# A nanobody against a Slackia glucosamine-6-phosphate isomerase/6-phosphogluconolactonase

Target sequence: MQIMVAKDSEELAAYAADCVAEVVCEKPGCTLGFDVFPDGVDVYGQLSARYVEEALDFSRVAAFGVTESRVGRNDGGDDEAYPVRARLDAELFGATNIHSENVCTPGGAAADPHAVCAAFEAQIRLQGGIDTLILSLGPNGELGANVPGDFFSNETCYNEERGEFTMGIGTVMEARRIVVVASGAAYADIVNQAFYGPITPKVPASILQFHPNAIAVLDDAAFSACDAAQKLEEQEHHHHHHGEN

Starting nanobody, numbered sequentially along the chain: QVQLVESGGGSVQAGGSLRLSCAASGYTSSLYWLGWFRQAPGKEREGVAALNNGNGRTYYADSVKGRFTVSLDNAKNTVYLQMNSLKPEDTALYYCAADSRKTTSITTFFNAKYWGQGTQVTVSA

Modelled complex:
């Protein structure tokens, strides 16, 4: 797994946007997966600026959301709430030339949850899989709505406790490239656990260590626990070499 | 009934090498996912290396990448773990795991149905 450390959240957002822009340039008809980011992590503002200022062309891009809420009971109509789709539209898609019919989130307020998940997986397969998937690391190592547990999920599933559909961990790991983002000191310990700790479903993102083409894009604050642990490990190896003599 | 029998564990000094073997027998379907987990005392079991027999792809934990190699001998129904440049941190009980479900998802390996009893690897400083 590759680690890229930016000095702050602005540089981090630029690095993450470059990773997505690179695949759009290399493969104009690519298939992308998009998570939502916390406030202050402006990956999508950086990416839409490349459309506006550098003519980055999204017109042939297929896009899949990582999560969607099963929310908004219809009041006698079909005006379903897709708050993740709406947020992605506001933050990214509405500011680019992506065709709205090429965007899909794993949602459906009135449908059987299992049928919603199966249809979403089928759409990903029809596109030939995901070329690049961009993820926001959750505070407990979540990827999408895949929370700490006893097993890694497989395909897209419904988390009943959260009321959310999510790409399953198996779906995530099928992407050809993964970009995972974490910013800020609040993430320092979980970043160290996920990328330098044991691979366990207790830390869902730890599975990314097994991915052949994953990159973590972090800022200094999010990397701070990893940096401290590496410096301590270097001191221990130095003492071992002295002791061996 | 599927049986997985590990061998090749032992004690070695840091910087040394070991080769673990896992002989598989008693399966009625081809084993599609094969690989290795480990568990150090007082720690959770962790994935180490995996191989998909359908496409030949291999997967490694970052802590072992470049040092460990997983391979399969289909003629012998044996999966191997070549462990080079061993460190004290590699000390653990190493388990072979396998599954016959035909998927490309690595989570099938992490949720494997068949498990060996384990072989001990001890790396002294």

All structures and binding outcomes here were predicted from models of the complex, not measured.

## 1. Positions 108 and 109

The first mutant combined Thr108→Asn and Phe109→His in the binder's CDR3, and predicted binding was essentially unchanged. Asn108, like threonine, only grazed target Asn154. Phe109 had packed against target Phe210, which the more polar histidine scarcely reached. Elsewhere, binder Tyr59 and Ala61 lost some packing, while Gly47 gained a backbone hydrogen bond to target Ile199. The starting design remained the parent.

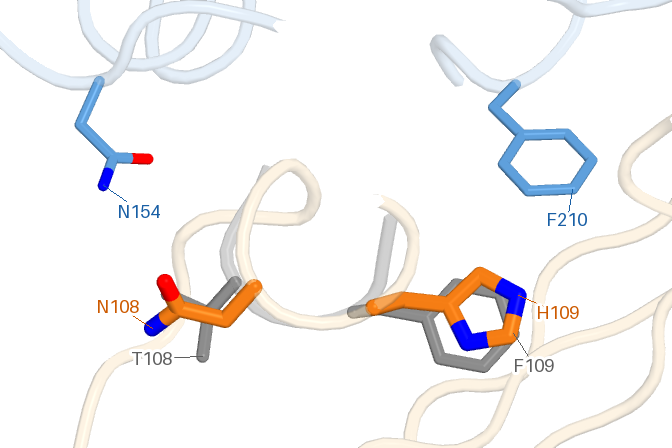
Phe109→His and Thr108→Asn near target Asn154 and Phe210, with old side chains in gray, new ones in orange and target residues in blue. Here and below, any dashes link polar atoms that lie close in one sampled model; a bond that most other predictions lack is treated as absent in the text.

## 2. Positions 109 and 110

Phe109→Ser with Phe110→Tyr was predicted to diminish binding sharply, and the parent was kept. Binder Phe110 had sat among target Phe152, Ile199, Ile207 and Phe210, a nonpolar cluster where a hydroxyl might find no partner. Serine also removed the neighboring ring. The mutant could not be placed reliably on the target, leaving its contacts unknown.

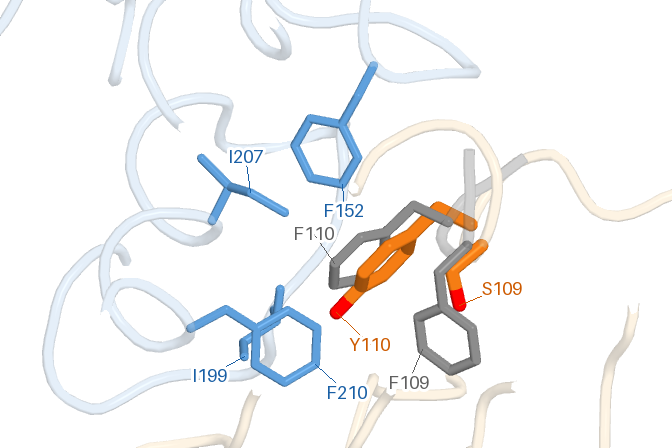
Phe110→Tyr and Phe109→Ser with target Phe152, Ile199, Ile207 and Phe210.

## 3. Positions 106 and 107

For Ile106→Val and Thr107→Asn, the predicted effect was strongly negative. In the parent, CDR3 Ile106 lay against target Met173 and Phe210, while Thr107 fitted against Phe152, Ser153, Ile169 and Gly170 and hydrogen-bonded to Asn154. Shortening one side chain and making the other more polar may have loosened this fit, but no dependable complex emerged. Both substitutions were dropped.

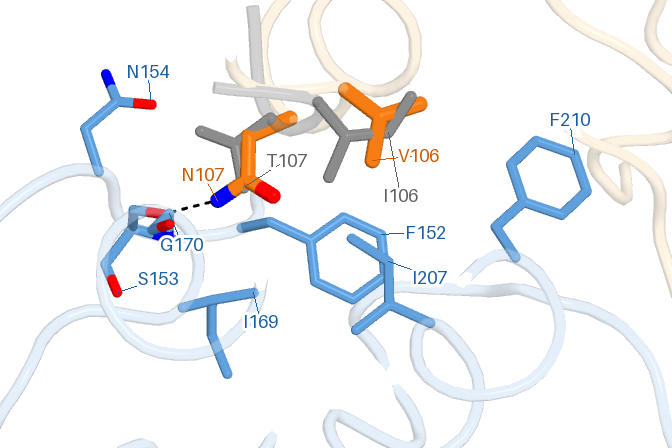
Thr107→Asn and Ile106→Val with target Phe152, Asn154, Ile169 and Phe210.

## 4. Positions 59 and 110

Tyr59→Ser in CDR2, paired with Phe110→Leu, was predicted to diminish binding greatly and was discarded. Binder Tyr59 had covered target Phe210 and Pro212, which serine is probably too short to do. Leucine kept position 110 hydrophobic but lacked the broad, flat ring. With the binding geometry uncertain, neither loss could be singled out.

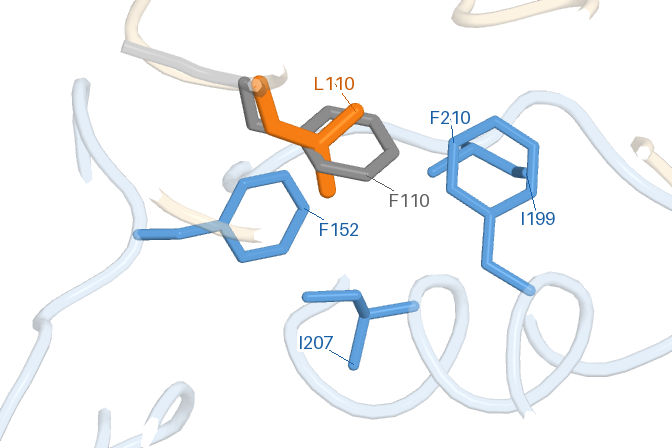
Phe110→Leu amid target Phe152, Ile199, Ile207 and Phe210.

## 5. Positions 104 and 105

Thr104→Asn and Ser105→Asp in CDR3 had a neutral predicted effect, so the parent stayed. The hydrogen bonds to target Glu174 from binder Thr104 and the backbone of Ser105 both disappeared. Asp105 packed on target Gly170 but brought its negative charge close to Glu174. Binder Tyr59 and Ala61 again lost packing. New contacts from framework Glu44, Gly47 and Asp62 to target Lys202, Ile199 and Gln209, respectively, may have compensated.

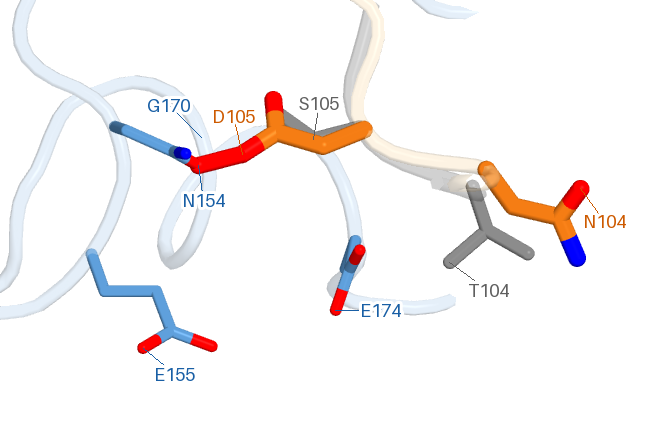
Ser105→Asp and Thr104→Asn near target Asn154, Gly170 and Glu174.

## 6. Positions 59 and 110

A large negative effect was predicted for Tyr59→Glu with Phe110→Tyr, and neither was retained. Glutamate put a charge where the binder's ring had met target Phe210 and Pro212, and Tyr110 again added a hydroxyl to the residue facing the nonpolar cluster. Either could be costly, though the model offered no trustworthy arrangement to inspect.

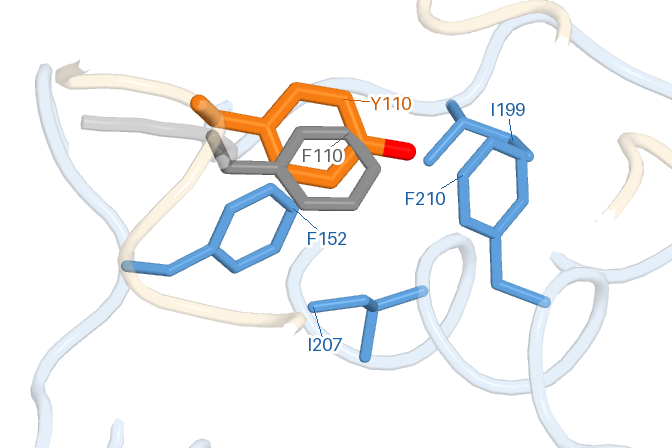
Phe110→Tyr, with the mutant overlaid on the parent's pose, beside target Phe152, Ile199, Ile207 and Phe210.

## 7. Positions 104 and 107

Thr104→Gly and Thr107→Tyr were together predicted to diminish binding severely, leaving the parent in place. Glycine removed the hydroxyl that had bonded to target Glu174, although mutant 5 had tolerated losing that bond. The likelier difficulty was fitting tyrosine into threonine's small space beside target Ile169 and Gly170, but no reliable pose was available to confirm this.

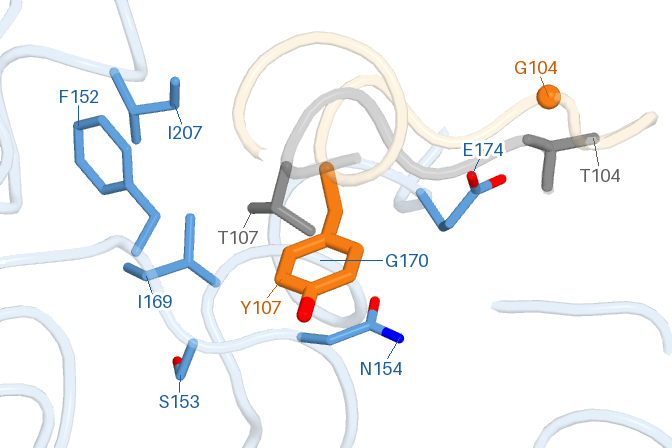
Thr107→Tyr and Thr104→Gly with target Phe152, Ile169, Gly170 and Glu174.

## 8. Positions 57 and 106

With Arg57→Ile in CDR2 and Ile106→Lys, the predicted effect was markedly negative, and the pair was set aside. Binder Arg57 had only brushed target Pro212, whereas Ile106 had packed against Met173 and Phe210. The mutant's placement was uncertain, but a charged amine between those greasy side chains would plausibly pay a high price for shedding water.

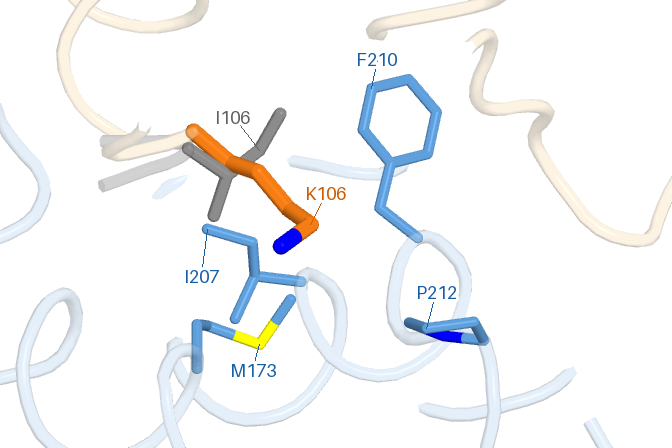
Ile106→Lys near target Met173, Ile207, Phe210 and Pro212.

## 9. Positions 107 and 108

Thr107→Tyr with Thr108→Pro was predicted to diminish binding substantially, so the parent was unchanged. As in mutant 7, a bulky ring replaced the threonine nestled against target Phe152 and Ile169, and no convincing complex formed. Binder Thr108 had hardly touched target Asn154, but proline could also have distorted the loop's backbone.

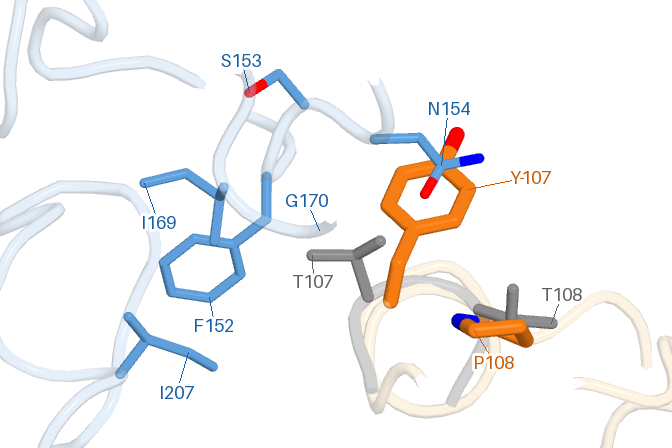
Thr107→Tyr and Thr108→Pro with target Phe152, Asn154, Ile169 and Gly170.

## 10. Positions 107 and 111

Thr107→Val and Asn111→Asp, both in CDR3, were predicted to boost binding greatly, and this mutant became the parent. Valine has threonine's branched shape, with a methyl replacing the hydroxyl. It gave up the hydrogen bond to target Asn154 and packed against Phe152, Ser153, Asn154 and Ile169.

Binder Asn111 had hydrogen-bonded to the backbone of target Phe152, whereas Asp111 merely grazed Phe151. In the framework, Glu44 gained packing on target Lys202, and Lys65 a hydrogen bond to the backbone of Gln209. A better nonpolar match at 107 is an attractive explanation, although neither substitution was tested alone.

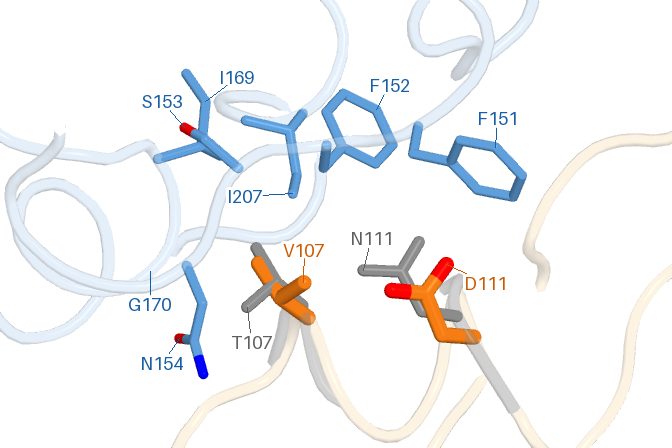
Thr107→Val and Asn111→Asp with target Phe151, Phe152, Asn154 and Ile169.

## 11. Positions 107 and 111

Against the new parent, Val107→Ser and Asp111→Val had a strongly negative predicted effect and were not kept. Serine lacked the branched bulk that had met target Phe152 and Ile169, and valine made the lightly engaged position near Phe151 nonpolar. An underfilled site at binder position 107 is plausible, but the mutant had no well-defined pose.

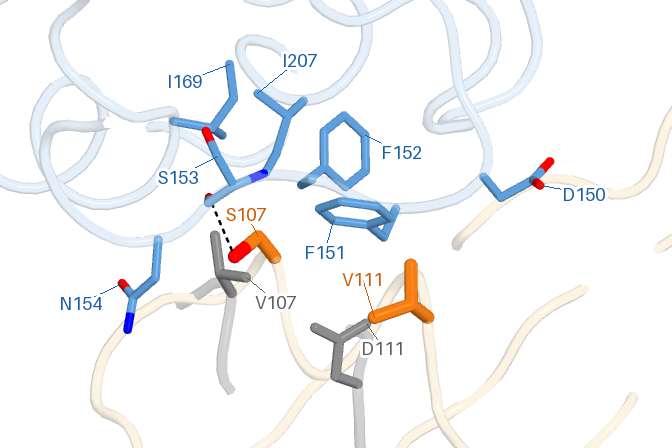
Val107→Ser and Asp111→Val with target Phe151, Phe152, Asn154 and Ile169.

## 12. Positions 50 and 106

Ala50→Phe in CDR2, together with Ile106→Leu, was predicted to diminish binding considerably, and the parent stood. Phe50 packed on target Phe210, which alanine had scarcely reached. Leu106 kept contact with Phe210 but exchanged Met173 for Ile207. Binder Val107 shifted from target Ser153 toward Ile207, and binder Phe109 lost its contact with Phe210. The added ring or the altered branching may have displaced CDR3, showing how a new hydrophobic contact can come at the expense of existing ones.

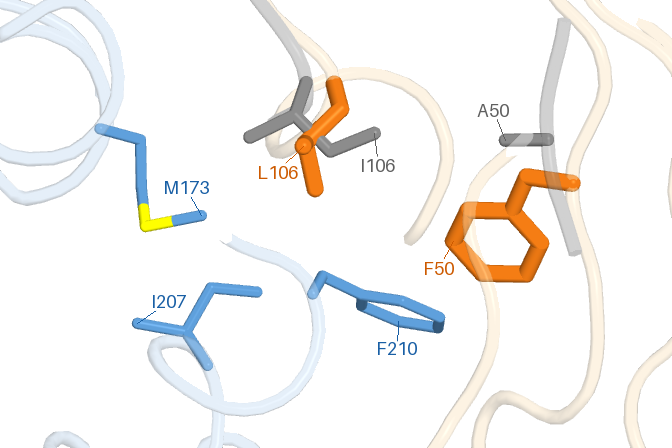
Ile106→Leu and Ala50→Phe with target Met173, Ile207 and Phe210.

## 13. Positions 107 and 111

The predicted effect of Val107→Trp with Asp111→Leu was heavily negative, and both were abandoned. Tryptophan was probably too large for valine's niche between target Phe152, Asn154 and Ile169, while leucine removed the binder's charge near target Phe151. The complex was too uncertain to separate these effects.

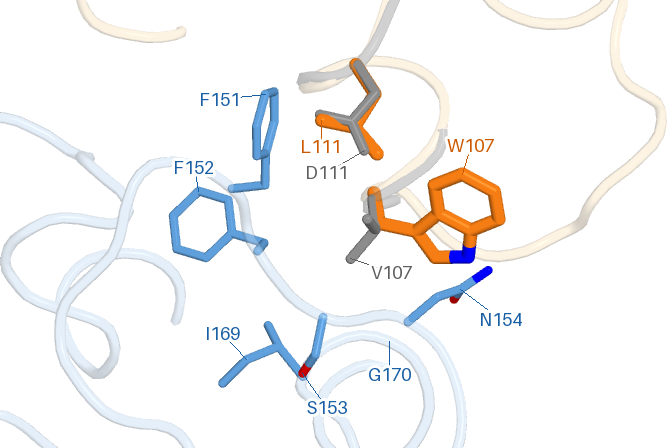
Val107→Trp and Asp111→Leu, with the mutant overlaid on the parent's pose, near target Phe151, Phe152, Asn154 and Ile169.

## 14. Positions 107 and 109

Val107→Tyr and Phe109→Leu were predicted to diminish binding steeply, and the parent was retained. Leucine replaced a ring that had touched target Phe210, a contact that mutant 1 had largely done without. Like the earlier mutants with an aromatic residue at binder position 107, this one lacked a credible pose, suggesting crowding near target Ile169 and Gly170.

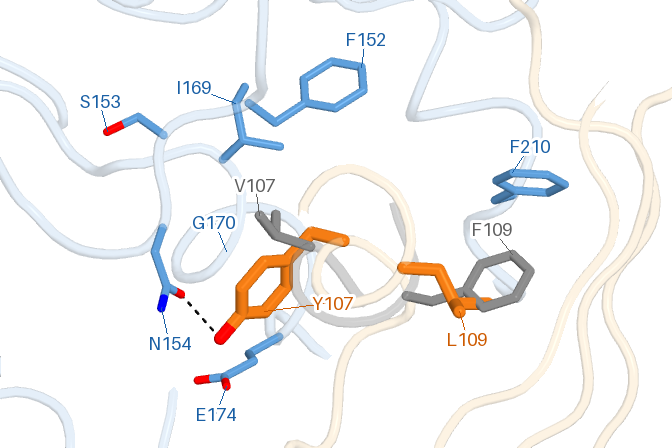
Val107→Tyr and Phe109→Leu with target Phe152, Ile169, Gly170 and Phe210.

## 15. Positions 105 and 111

Ser105→Leu with Asp111→Leu had a large negative predicted effect and went no further. In the parent, binder Ser105 hydrogen-bonded to target Asn154 and, through its backbone, to Glu174. Aspartate had been tolerated there, so leucine's nonpolar bulk may have suited this polar spot poorly. Leu111 could equally have contributed, and the mutant's contacts could not be established.

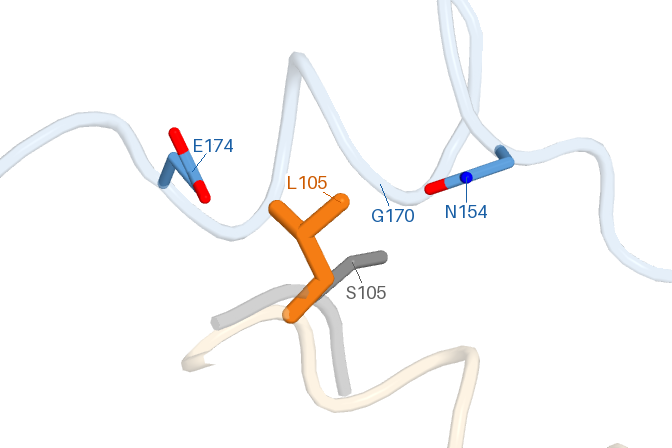
Ser105→Leu beside target Asn154, Gly170 and Glu174.

## 16. Positions 59 and 108

Tyr59→His and Thr108→Ile were predicted to boost binding, and the mutant became the parent. Histidine preserved tyrosine's packing on target Phe210 and added a hydrogen bond to that residue's backbone, as a ring bearing polar nitrogens can. Ile108 just reached target Asn154, where threonine had no consistent contact. The new bond is the more visible explanation, but isoleucine's share remained unresolved.

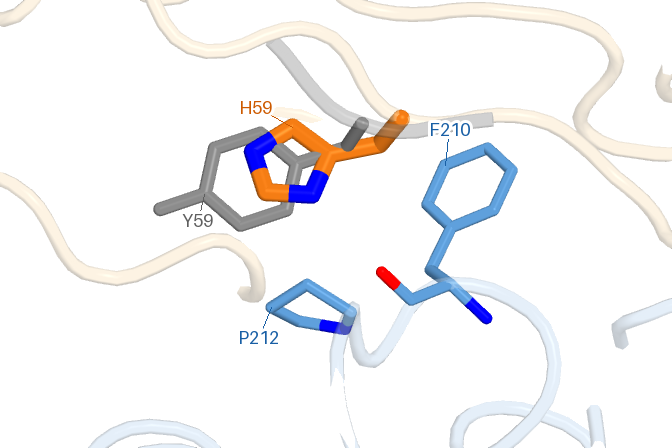
Tyr59→His with target Phe210 and Pro212.

## 17. Positions 109 and 111

For Phe109→Ile and Asp111→Gln, the predicted effect was positive, and both were carried forward. Gln111 restored the hydrogen bond to the backbone of target Phe152 that asparagine had once made; an amide can donate such a bond, whereas a carboxylate cannot. Ile109 made no lasting target contact, giving up the packing on Phe210, and binder Asp62 lost its packing on target Met1. The restored bond may have outweighed these losses, though the substitutions were not separated.

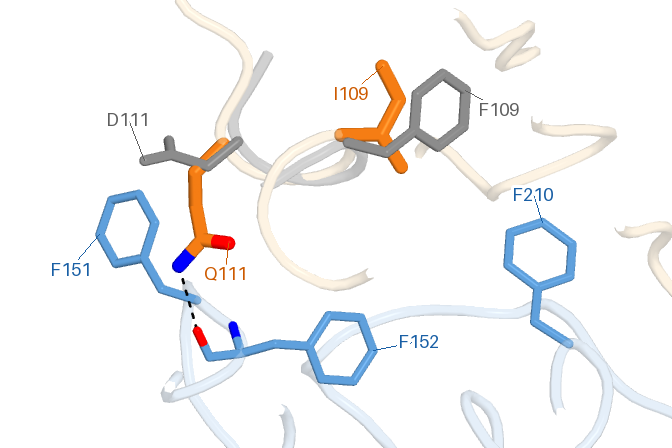
Asp111→Gln and Phe109→Ile with target Phe151, Phe152 and Phe210.

## The resulting design

Mutant 17 was the best overall, with a confidently modeled interface and far better predicted binding than the starting nanobody. It carried Tyr59→His, Thr107→Val, Thr108→Ile, Phe109→Ile and Asn111→Gln.

Final sequence: QVQLVESGGGSVQAGGSLRLSCAASGYTSSLYWLGWFRQAPGKEREGVAALNNGNGRTHYADSVKGRFTVSLDNAKNTVYLQMNSLKPEDTALYYCAADSRKTTSIVIIFQAKYWGQGTQVTVSA

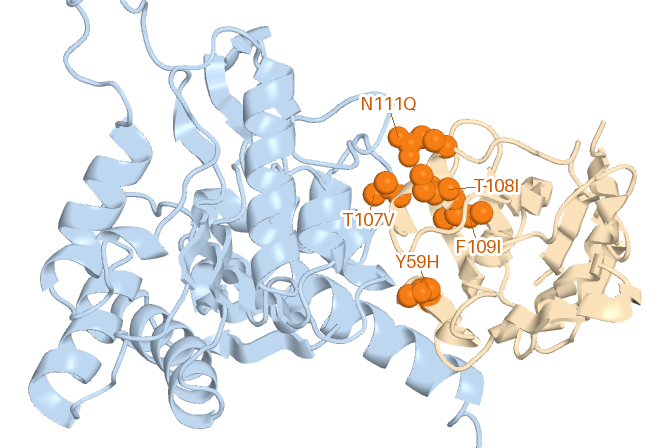
The final complex, with the target in pale blue, the binder in pale orange and side chains that differ from the start as orange spheres.

## What the predictions favor

The predictions favored a closely fitted hydrophobic core in CDR3. Binder Phe110 lay among target Phe152, Ile199, Ile207 and Phe210, and Ile106 against the helical Met173 and Phe210. Position 107 suited a small, branched side chain, preferably valine, between the target's Phe152–Asn154 loop and the helix bearing Ile169 and Gly170.

Around that core, the favored residues were polar: a histidine at binder position 59 that both packed and hydrogen-bonded to target Phe210, an amide at 111 for the Phe152 backbone, and the more replaceable Thr104 and Ser105 facing Glu174. Framework Gly47 and Asp62 added hydrogen bonds to target Ile199, Met1 and Gln209. Binder positions 108 and 109 needed little direct contact.

Because every substitution came paired, the warnings are provisional. The predictions disfavored replacing binder Phe110 or Ile106, and placing aromatic residues, serine or asparagine at 107. Poor outcomes also accompanied serine or glutamate at 59, phenylalanine at 50, proline at 108, and aliphatic side chains at 105 or 111.